# Shaping a nanobody against a SET domain

The nanobody covers a mixed surface on a SET domain from Actinomycetota. Target Leu17, Trp53, Leu72 and Phe78 offer hydrophobic footholds, while Glu56, Asp77 and the loop around Asp120 make much of the site acidic.

Target sequence: MQVGWLTPQAEVRNAGLKGQGVYALARILAGQTVAAFGGHIVTADQLHELPGWQLERSLQVDHQLFLTTTELEDPADFINHSCQANCGFLGSNMLRSMKDIEIGEELSFDYAMSDSAPYDEFECHCGSPICRGQVQADAWKGPELQQQYAGYFSAYLQHQIDDETRHAH

Starting nanobody: QVQLVESGGGLVQAGGSLRLSCAASGSVLFIAKVGWYRQAPGKQRELVAAIALRGRYKYADSVKGRFTLSRDNAKNTVYLQMNSLKPEDTAVYYCNVEIRDDYWGQGTQVTVSS

Predicted complex (target, then binder):
């Protein structure tokens, strides 16, 4: 059973209405691995049978496969969504910094980088000036997001983007 | 086992405000989905507001802009600030905490007079 990993240069803190968040303890240079998600693989059918605490901590890793936590206190699970993210995917289950992250800055990724199924849609309150207002399963299809996060989508979703781009022409 | 105690209910005139509190036993709110539900006589229990991990929260359409959910993890307490109250908000309000299981408080009555 795999517990996730969080860089020692960050920690989980109180984030008010978001509950918990992950914040930098030191300056994190661009390109550093900051987190790895743990847990076990479930199918889309099994996902809908999970209790809420596991469902809300699941990460889509393929079209029909999800990584779900088995530990209540897995620090990687507390990394929040932002529509103006500073971390993006390395592979399917790791995050790397997209830019320098300063001490006290919250680490975030855009859930559109990995989500394509409607298992985790919600009204967004990230506070970014470019906030989309909603976190929706089809957001990855937007050309603006594909440009904004080029190279930072989860591997399976980048493959889908590339495939659809070829077929659109 | 998590015990939940609601407080802050009462009688208030329309347009008034109340603040509900839900105190939980143990230090568990930092990993929990927490929320408030309400049940009016003859109706089903309905979601009022919920807050979960990873930046998710929602409000019923009927309370958006009027009610604010918050939590204080150090005090192990969840709050519901209810402003601009309407007679339609009259109900028993229940605190819910979901970890592995659902835990419910006993409820607190809110009555809004016209």
């Amino acid at each position: 059973m795999q517990v996730g990993w969080l860089t020692p240069q960050a920690e989980v803190r109180n984030a008010g209405l978001k509950g918990q968040g992950v914040y930098a303890l030191a300056r994190i240079l661009a390109g550093q691995t900051v987190a790895a998600f743990g847990g076990h693989i479930v199918t889309a059918d099994q996902l809908h049978e999970l209790p809420g605490w596991q469902l809300e901590r699941s990460l889509q890793v393929d079209h029909q496969l999800f990584l779900t936590t088995t530990e209540l206190e897995d620090p990687a699970d507390f990394i929040n969504h932002s529509c103006q993210a500073n971390c993006g995917f390395l592979g399917s289950n790791m995050l790397r910094s997209m830019k320098d992250i300063e001490i006290g800055e919250e680490l975030s990724f855009d859930y559109a980088m990995s989500d394509s199924a409607p298992y985790d849609e919600f009204e967004c309150h990230c506070g970014s000036p470019i906030c989309r207002g909603q976190v929706q399963a089809d957001a990855w299809k937007g050309p603006e997001l594909q440009q904004q996060y080029a190279g930072y989508f989860s591997a399976y979703l980048q493959h889908q983007i590339d495939d659809e781009t070829r077929h659109a022409h | 086992q998590v015990q939940l105690v609601e407080s802050g209910g009462g009688l208030v005139q329309a347009g008034g405000s109340l603040r509900l509190s839900c105190a939980a036993s143990g230090s568990v709110l930092f990993i929990a989905k927490v929320g408030w539900y309400r049940q009016a006589p003859g109706k089903q229990r309905e979601l009022v507001a919920a807050i979960a991990l990873r930046g998710r929260y929602k409000y019923a359409d009927s309370v958006k802009g009027r009610f604010t959910l918050s939590r204080d993890n150090a005090k192990n307490t969840v709050y519901l600030q209810m402003n601009s109250l309407k007679p339609e908000d009259t109900a028993v309000y229940y605190c819910n905490v979901e970890i592995r299981d659902d835990y419910w408080g006993q409820g607190t009555q809110v009555t809004v007079s016209s």

Numbering runs sequentially along each chain, without an antibody scheme. All structures and binding outcomes here are computed, and none has been measured. Each mutant is made from and compared with the reference, the best design so far.

## 1. Gly55→Asn

In CDR2, Gly55 hydrogen-bonds through its backbone to target Asn80. The mutant is predicted to bind much more tightly and becomes the reference. Asn55 rests against target Lys18, and neighbouring Arg54 gains a salt bridge to target Asp77 and packing against Ile79 and Phe109. The benefit probably includes better seating of that arginine.

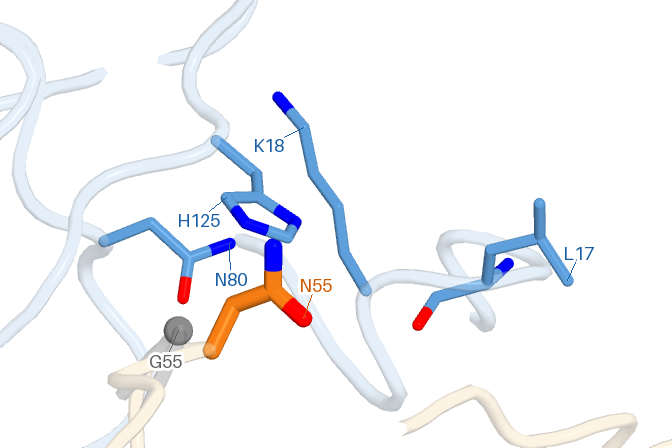
Gly55→Asn, with the old side chain gray, the new one orange, and target Leu17, Lys18, Asn80 and His125 blue. Dashes in these pictures mark polar contacts in a single prediction; a bond that most other predictions lack is treated as absent in the text.

## 2. Phe30→Gly and Ala52→Lys

Phe30 in CDR1 lies against target Gln20, while Ala52 in CDR2 only grazes target Glu56. The modelled interaction gets stronger, and both mutations are kept. Lys52 runs along target Glu56 and pairs with Asp120, whereas Gly30 makes little contact. Charge complementarity is a plausible cause, although neither mutation is tested alone.

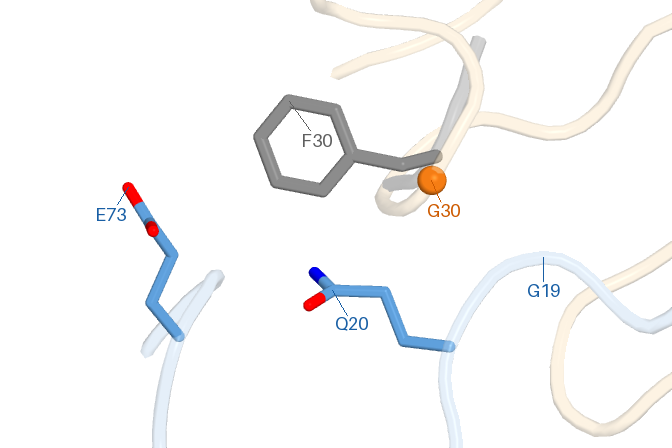
Phe30→Gly beside target Gly19, Gln20 and Glu73.

## 3. Lys52→His and Tyr59→Arg

Lys52 contacts target Glu56 and Asp120, and Tyr59 leans on target Glu123. Predicted binding is essentially unchanged, so the reference stays. His52 hydrogen-bonds to target Glu56 but lacks the Asp120 salt bridge, while Arg59 forms one with target Glu123. One ion pair may offset the other.

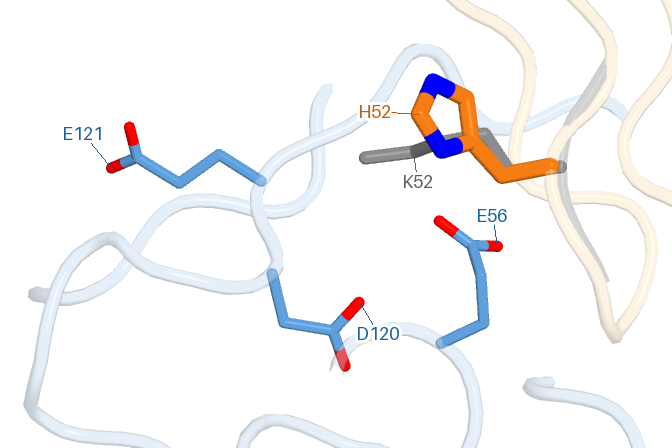
Lys52→His near target Glu56, Asp120 and Glu121.

## 4. Ile31→Val and Tyr57→Arg

Binder Ile31 touches target Glu73 and Phe78, with a backbone hydrogen bond to target Arg57. Binder Tyr57 lies along target Glu123 and His125. Predicted binding is improved, making this the new reference.

The binder's new Arg57 keeps the backbone pairing with target Glu123 and adds a hydrogen bond to His125. Val31 switches to target Leu17 and Gln20, and binder Ala24, Val28 and Leu29 meet target Leu17, Gly16 and Asn14, respectively. This settling of CDR1 onto the target strand may explain the gain, which belongs to the pair.

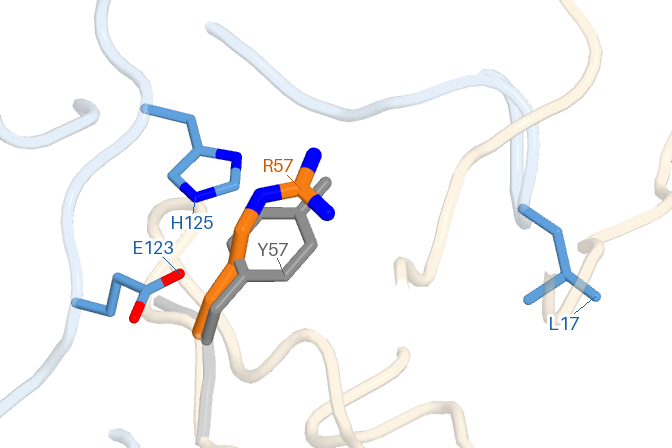
Tyr57→Arg with target Leu17, Glu123 and His125.

## 5. Arg57→Tyr and Ile99→Thr

Binder Arg57 engages target Glu123 and His125, and Ile99 in CDR3 sits against target Leu72. This mutant is predicted to bind more weakly and is dropped. Tyr57 lacks the hydrogen bond to target His125. Thr99 still reaches target Leu72, but CDR1 loses its new strand contacts as Val31 returns toward target Glu73 and Phe78. That rearrangement could account for the loss.

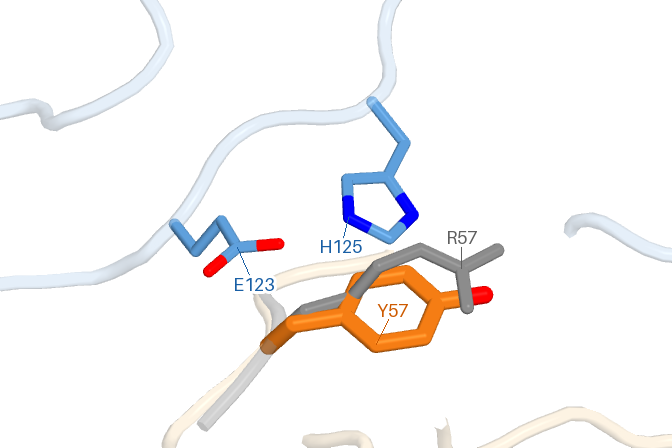
Arg57→Tyr alongside target Glu123 and His125.

## 6. Val31→Ile and Ile99→Thr

Val31 contacts target Leu17 and Gln20, while Ile99 meets target Leu72. The modelled interaction gets much weaker, and neither mutation is kept. Ile31 lies against target Leu72, Glu73 and Phe78, and the strand contacts again disappear. Suspicion falls on Thr99, which is shared with the previous mutant.

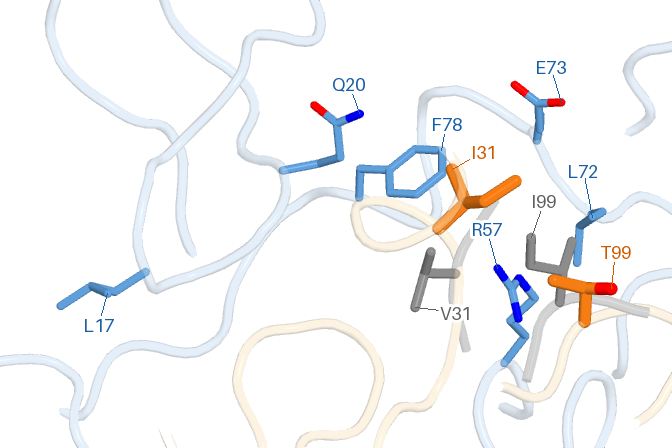
Val31→Ile and Ile99→Thr among target Leu17, Gln20, Leu72, Glu73 and Phe78.

## 7. Lys52→Asn and Leu53→Tyr

In the reference, Lys52 forms salt bridges with target Glu56 and Asp120, and Leu53 nestles among target Glu56, Arg57 and Phe78. Predicted binding is sharply reduced, so the reference stands. Asn52 loses both bridges, Tyr53 hydrogen-bonds to the backbone of target Asp77, and the nanobody shifts, shedding strand contacts. Lost charge, added bulk or both may be responsible.

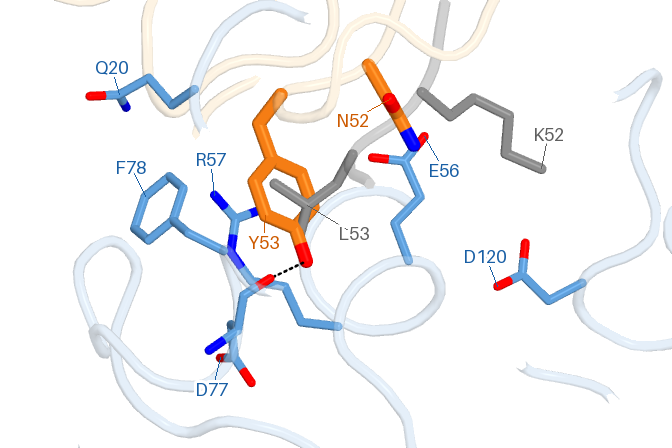
Lys52→Asn and Leu53→Tyr with target Glu56, Arg57, Asp77, Phe78 and Asp120.

## 8. Arg54→Phe and Arg100→Tyr

Arg54 pairs with target Asp77 and hydrogen-bonds to Tyr111, while Arg100 lies across target Trp53 and Leu72. The mutant is predicted to bind far more weakly and is discarded. It cannot be placed reliably on the target, so its contacts are unknown. Phenylalanine cannot reproduce Arg54's polar bonds, a likely cost, though position 100 may contribute.

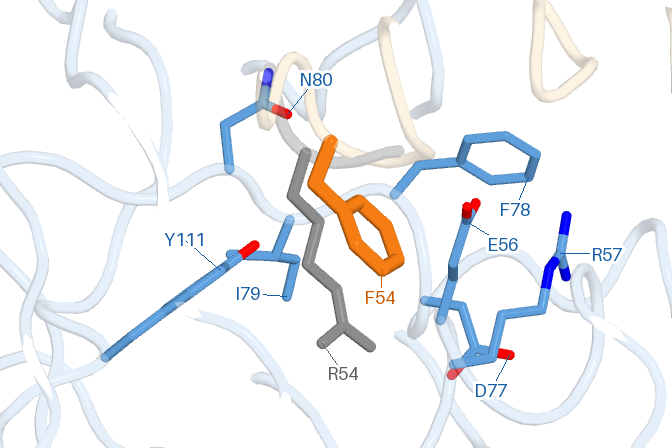
Arg54→Phe with target Asp77, Phe78, Asn80 and Tyr111.

## 9. Ile99→Thr

Ile99, the partner of target Leu72, now changes alone. The modelled interaction becomes much weaker, and isoleucine stays. Thr99 still touches that leucine, yet this mutation suffices to strip the strand contacts from binder Ala24, Val28 and Leu29. A smaller, more polar side chain may support the loop arrangement less well. Mutant 5 loses less despite also carrying Tyr57, which cautions against crediting binder Arg57 for the earlier gain.

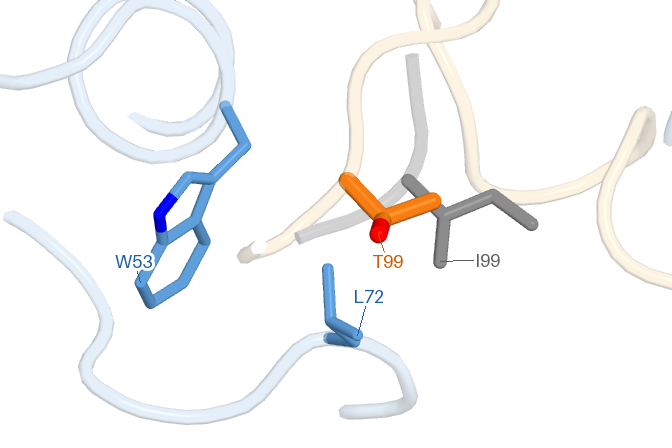
Ile99→Thr next to target Trp53 and Leu72.

## 10. Leu29→Tyr and Val31→Ile

Leu29 touches target Asn14 and Glu73, and Val31 meets target Leu17 and Gln20. Predicted binding holds about level, leaving the reference in place. Tyr29 stays on target Asn14, while Ile31 keeps valine's contacts and adds target Gly16. Isoleucine therefore seems acceptable here when CDR1 remains on the strand.

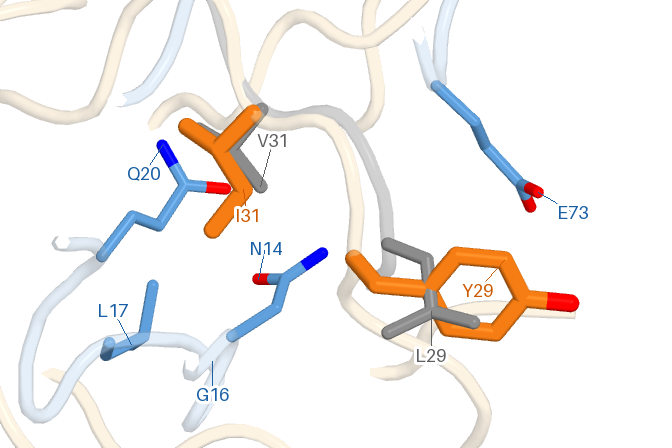
Leu29→Tyr and Val31→Ile by target Asn14, Gly16, Leu17 and Gln20.

## 11. Val34→Ala

Val34 is among the binder residues surrounding target Leu17. There is no appreciable change in predicted binding, and the mutation is not adopted. Ala34 scarcely reaches the leucine, and binder Ala24 loses touch with it. The remaining neighbours presumably provide enough cover.

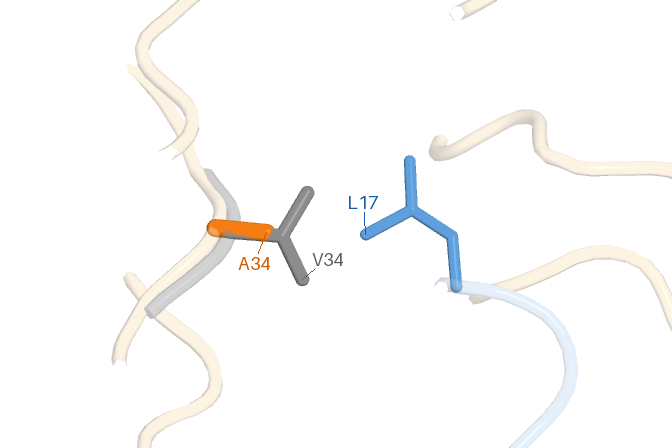
Val34→Ala beside target Leu17.

## 12. Leu53→Phe and Tyr59→Trp

Leu53 sits among target Glu56, Arg57 and Phe78, and Tyr59 rests on target Glu123. Predicted binding is greatly reduced, so both are set aside. Phe53 additionally reaches target Asp77, and Trp59 hydrogen-bonds to target Glu123, but binder Ala32, Arg54 and Arg57 each lose some packing. Both aromatics tried at position 53 accompany large losses, suggesting crowding, though neither is isolated.

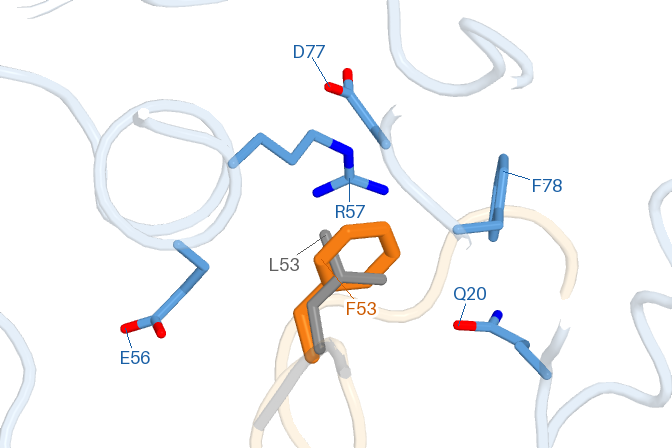
Leu53→Phe amid target Glu56, Arg57, Asp77 and Phe78.

## 13. Ile99→Phe and Arg100→Lys

Both original residues touch target Leu72, and Arg100 also covers target Trp53. Much weaker binding is predicted, and the reference is retained. Phe99 moves to target Glu73, with which Lys100 forms a salt bridge while leaving Trp53. Binder Glu98 also loses its hydrogen bond to the backbone of target Trp53. The new ion pair apparently cannot repay the disturbed CDR3 fit.

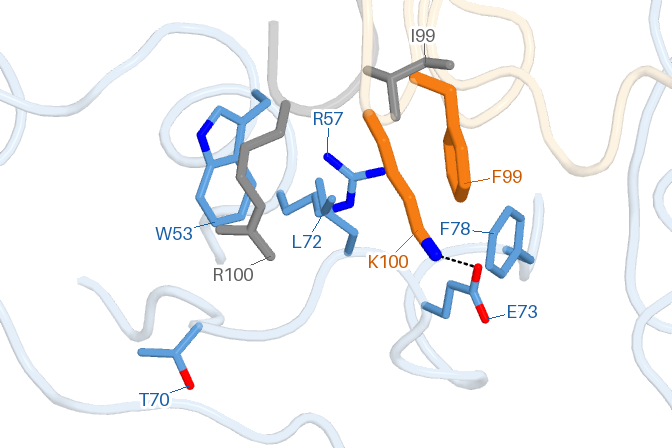
Ile99→Phe and Arg100→Lys near target Trp53, Leu72 and Glu73.

## 14. Val28→Ile

Val28 lies against target Gly16. With just one extra carbon, the modelled interaction gets far weaker, so valine stays. Ile28 finds no stable partner, and Val31 loses target Leu17 and Gln20. Packing against glycine means approaching the backbone closely, which probably leaves little room for a longer branch.

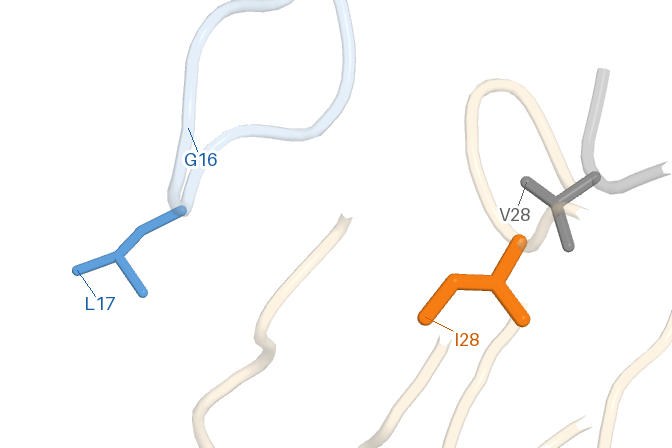
Val28→Ile by target Gly16 and Leu17.

## 15. Arg54→Asn and Lys58→Arg

Arg54 bonds to target Asp77 and Tyr111, and Lys58 hydrogen-bonds to the backbone of target Glu121. Predicted binding falls steeply, and the pair is rejected. No trustworthy arrangement of the complex emerges. Short, neutral asparagine is unlikely to replace arginine's reach and charge, although, as in mutant 8, a second mutation clouds the attribution.

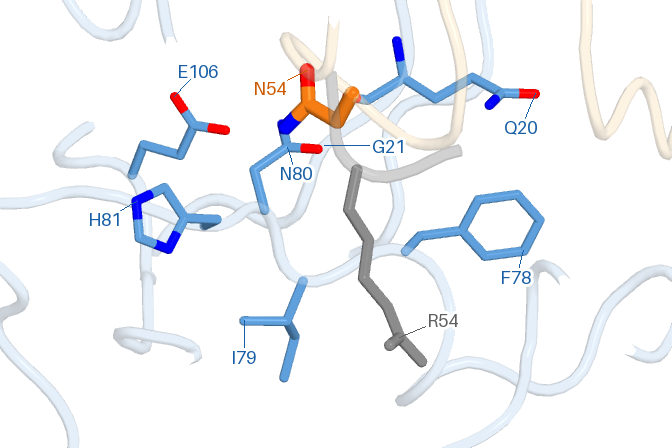
Arg54→Asn, overlaid on the reference pose, with target Phe78, Ile79, Asn80 and His81.

## 16. Asp102→Glu

Asp102 in CDR3 has no persistent contact with the target. The mutant is predicted to bind about equally well and is not carried forward. Glu102 likewise finds no partner, as might be expected for a charge-preserving change outside the interface.

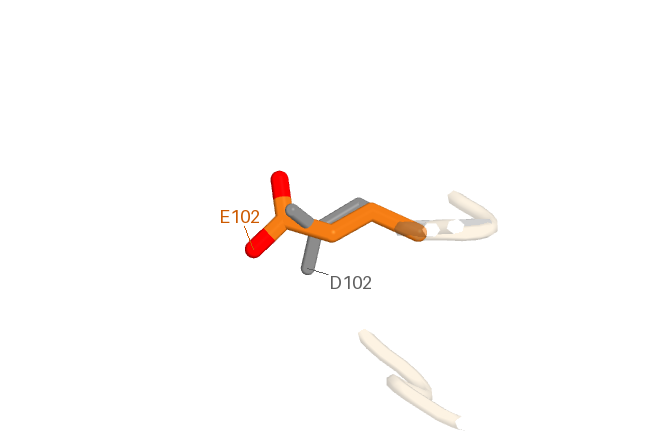
Asp102→Glu, with no target residue near enough to show.

## What the target asks of a binder

The best design is mutant 4, which carries Phe30→Gly, Ile31→Val, Ala52→Lys, Gly55→Asn and Tyr57→Arg. Its interface is modelled with confidence, and it is predicted to bind much more tightly than the starting nanobody.

Final nanobody: QVQLVESGGGLVQAGGSLRLSCAASGSVLGVAKVGWYRQAPGKQRELVAAIKLRNRRKYADSVKGRFTLSRDNAKNTVYLQMNSLKPEDTAVYYCNVEIRDDYWGQGTQVTVSS

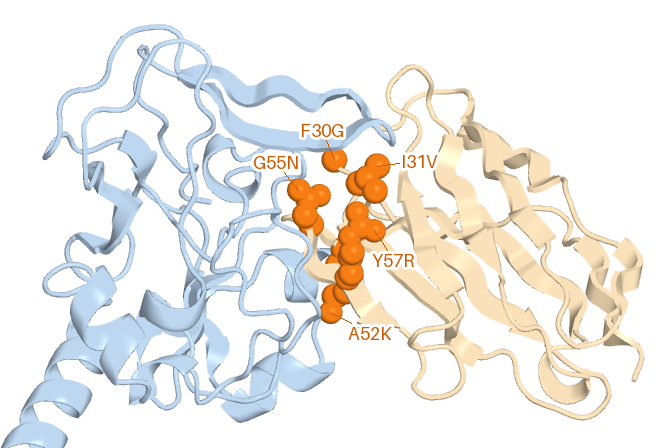
The final complex, with the target pale blue, the binder pale orange and the mutated side chains as orange spheres.

The predictions favor a positively charged CDR2 facing the acidic surface: binder Arg54 at target Asp77, and binder Lys52 and Arg56 at target Glu56 and Asp120. Binder Asn55 is the only individually isolated gain, while the separate value of binder Arg57 remains uncertain.

They also favor closely fitted aliphatic side chains: Val28 against target Gly16, Leu53 against target Phe78, and Ile99 against target Leu72. CDR1 does best lying along the target strand, with valine at position 31 (or isoleucine alongside Tyr29) helping the framework enclose target Leu17. Binder positions 34 and 102 tolerate the modest changes tried.

The clearest things to avoid in the binder are isoleucine at 28 and threonine at 99. Paired mutations also argue against replacing Arg54, placing aromatics at 53, or remodelling 99 and 100 together. On this surface, a mutation can preserve its own contact and still reduce predicted binding, apparently by unsettling a neighbouring loop.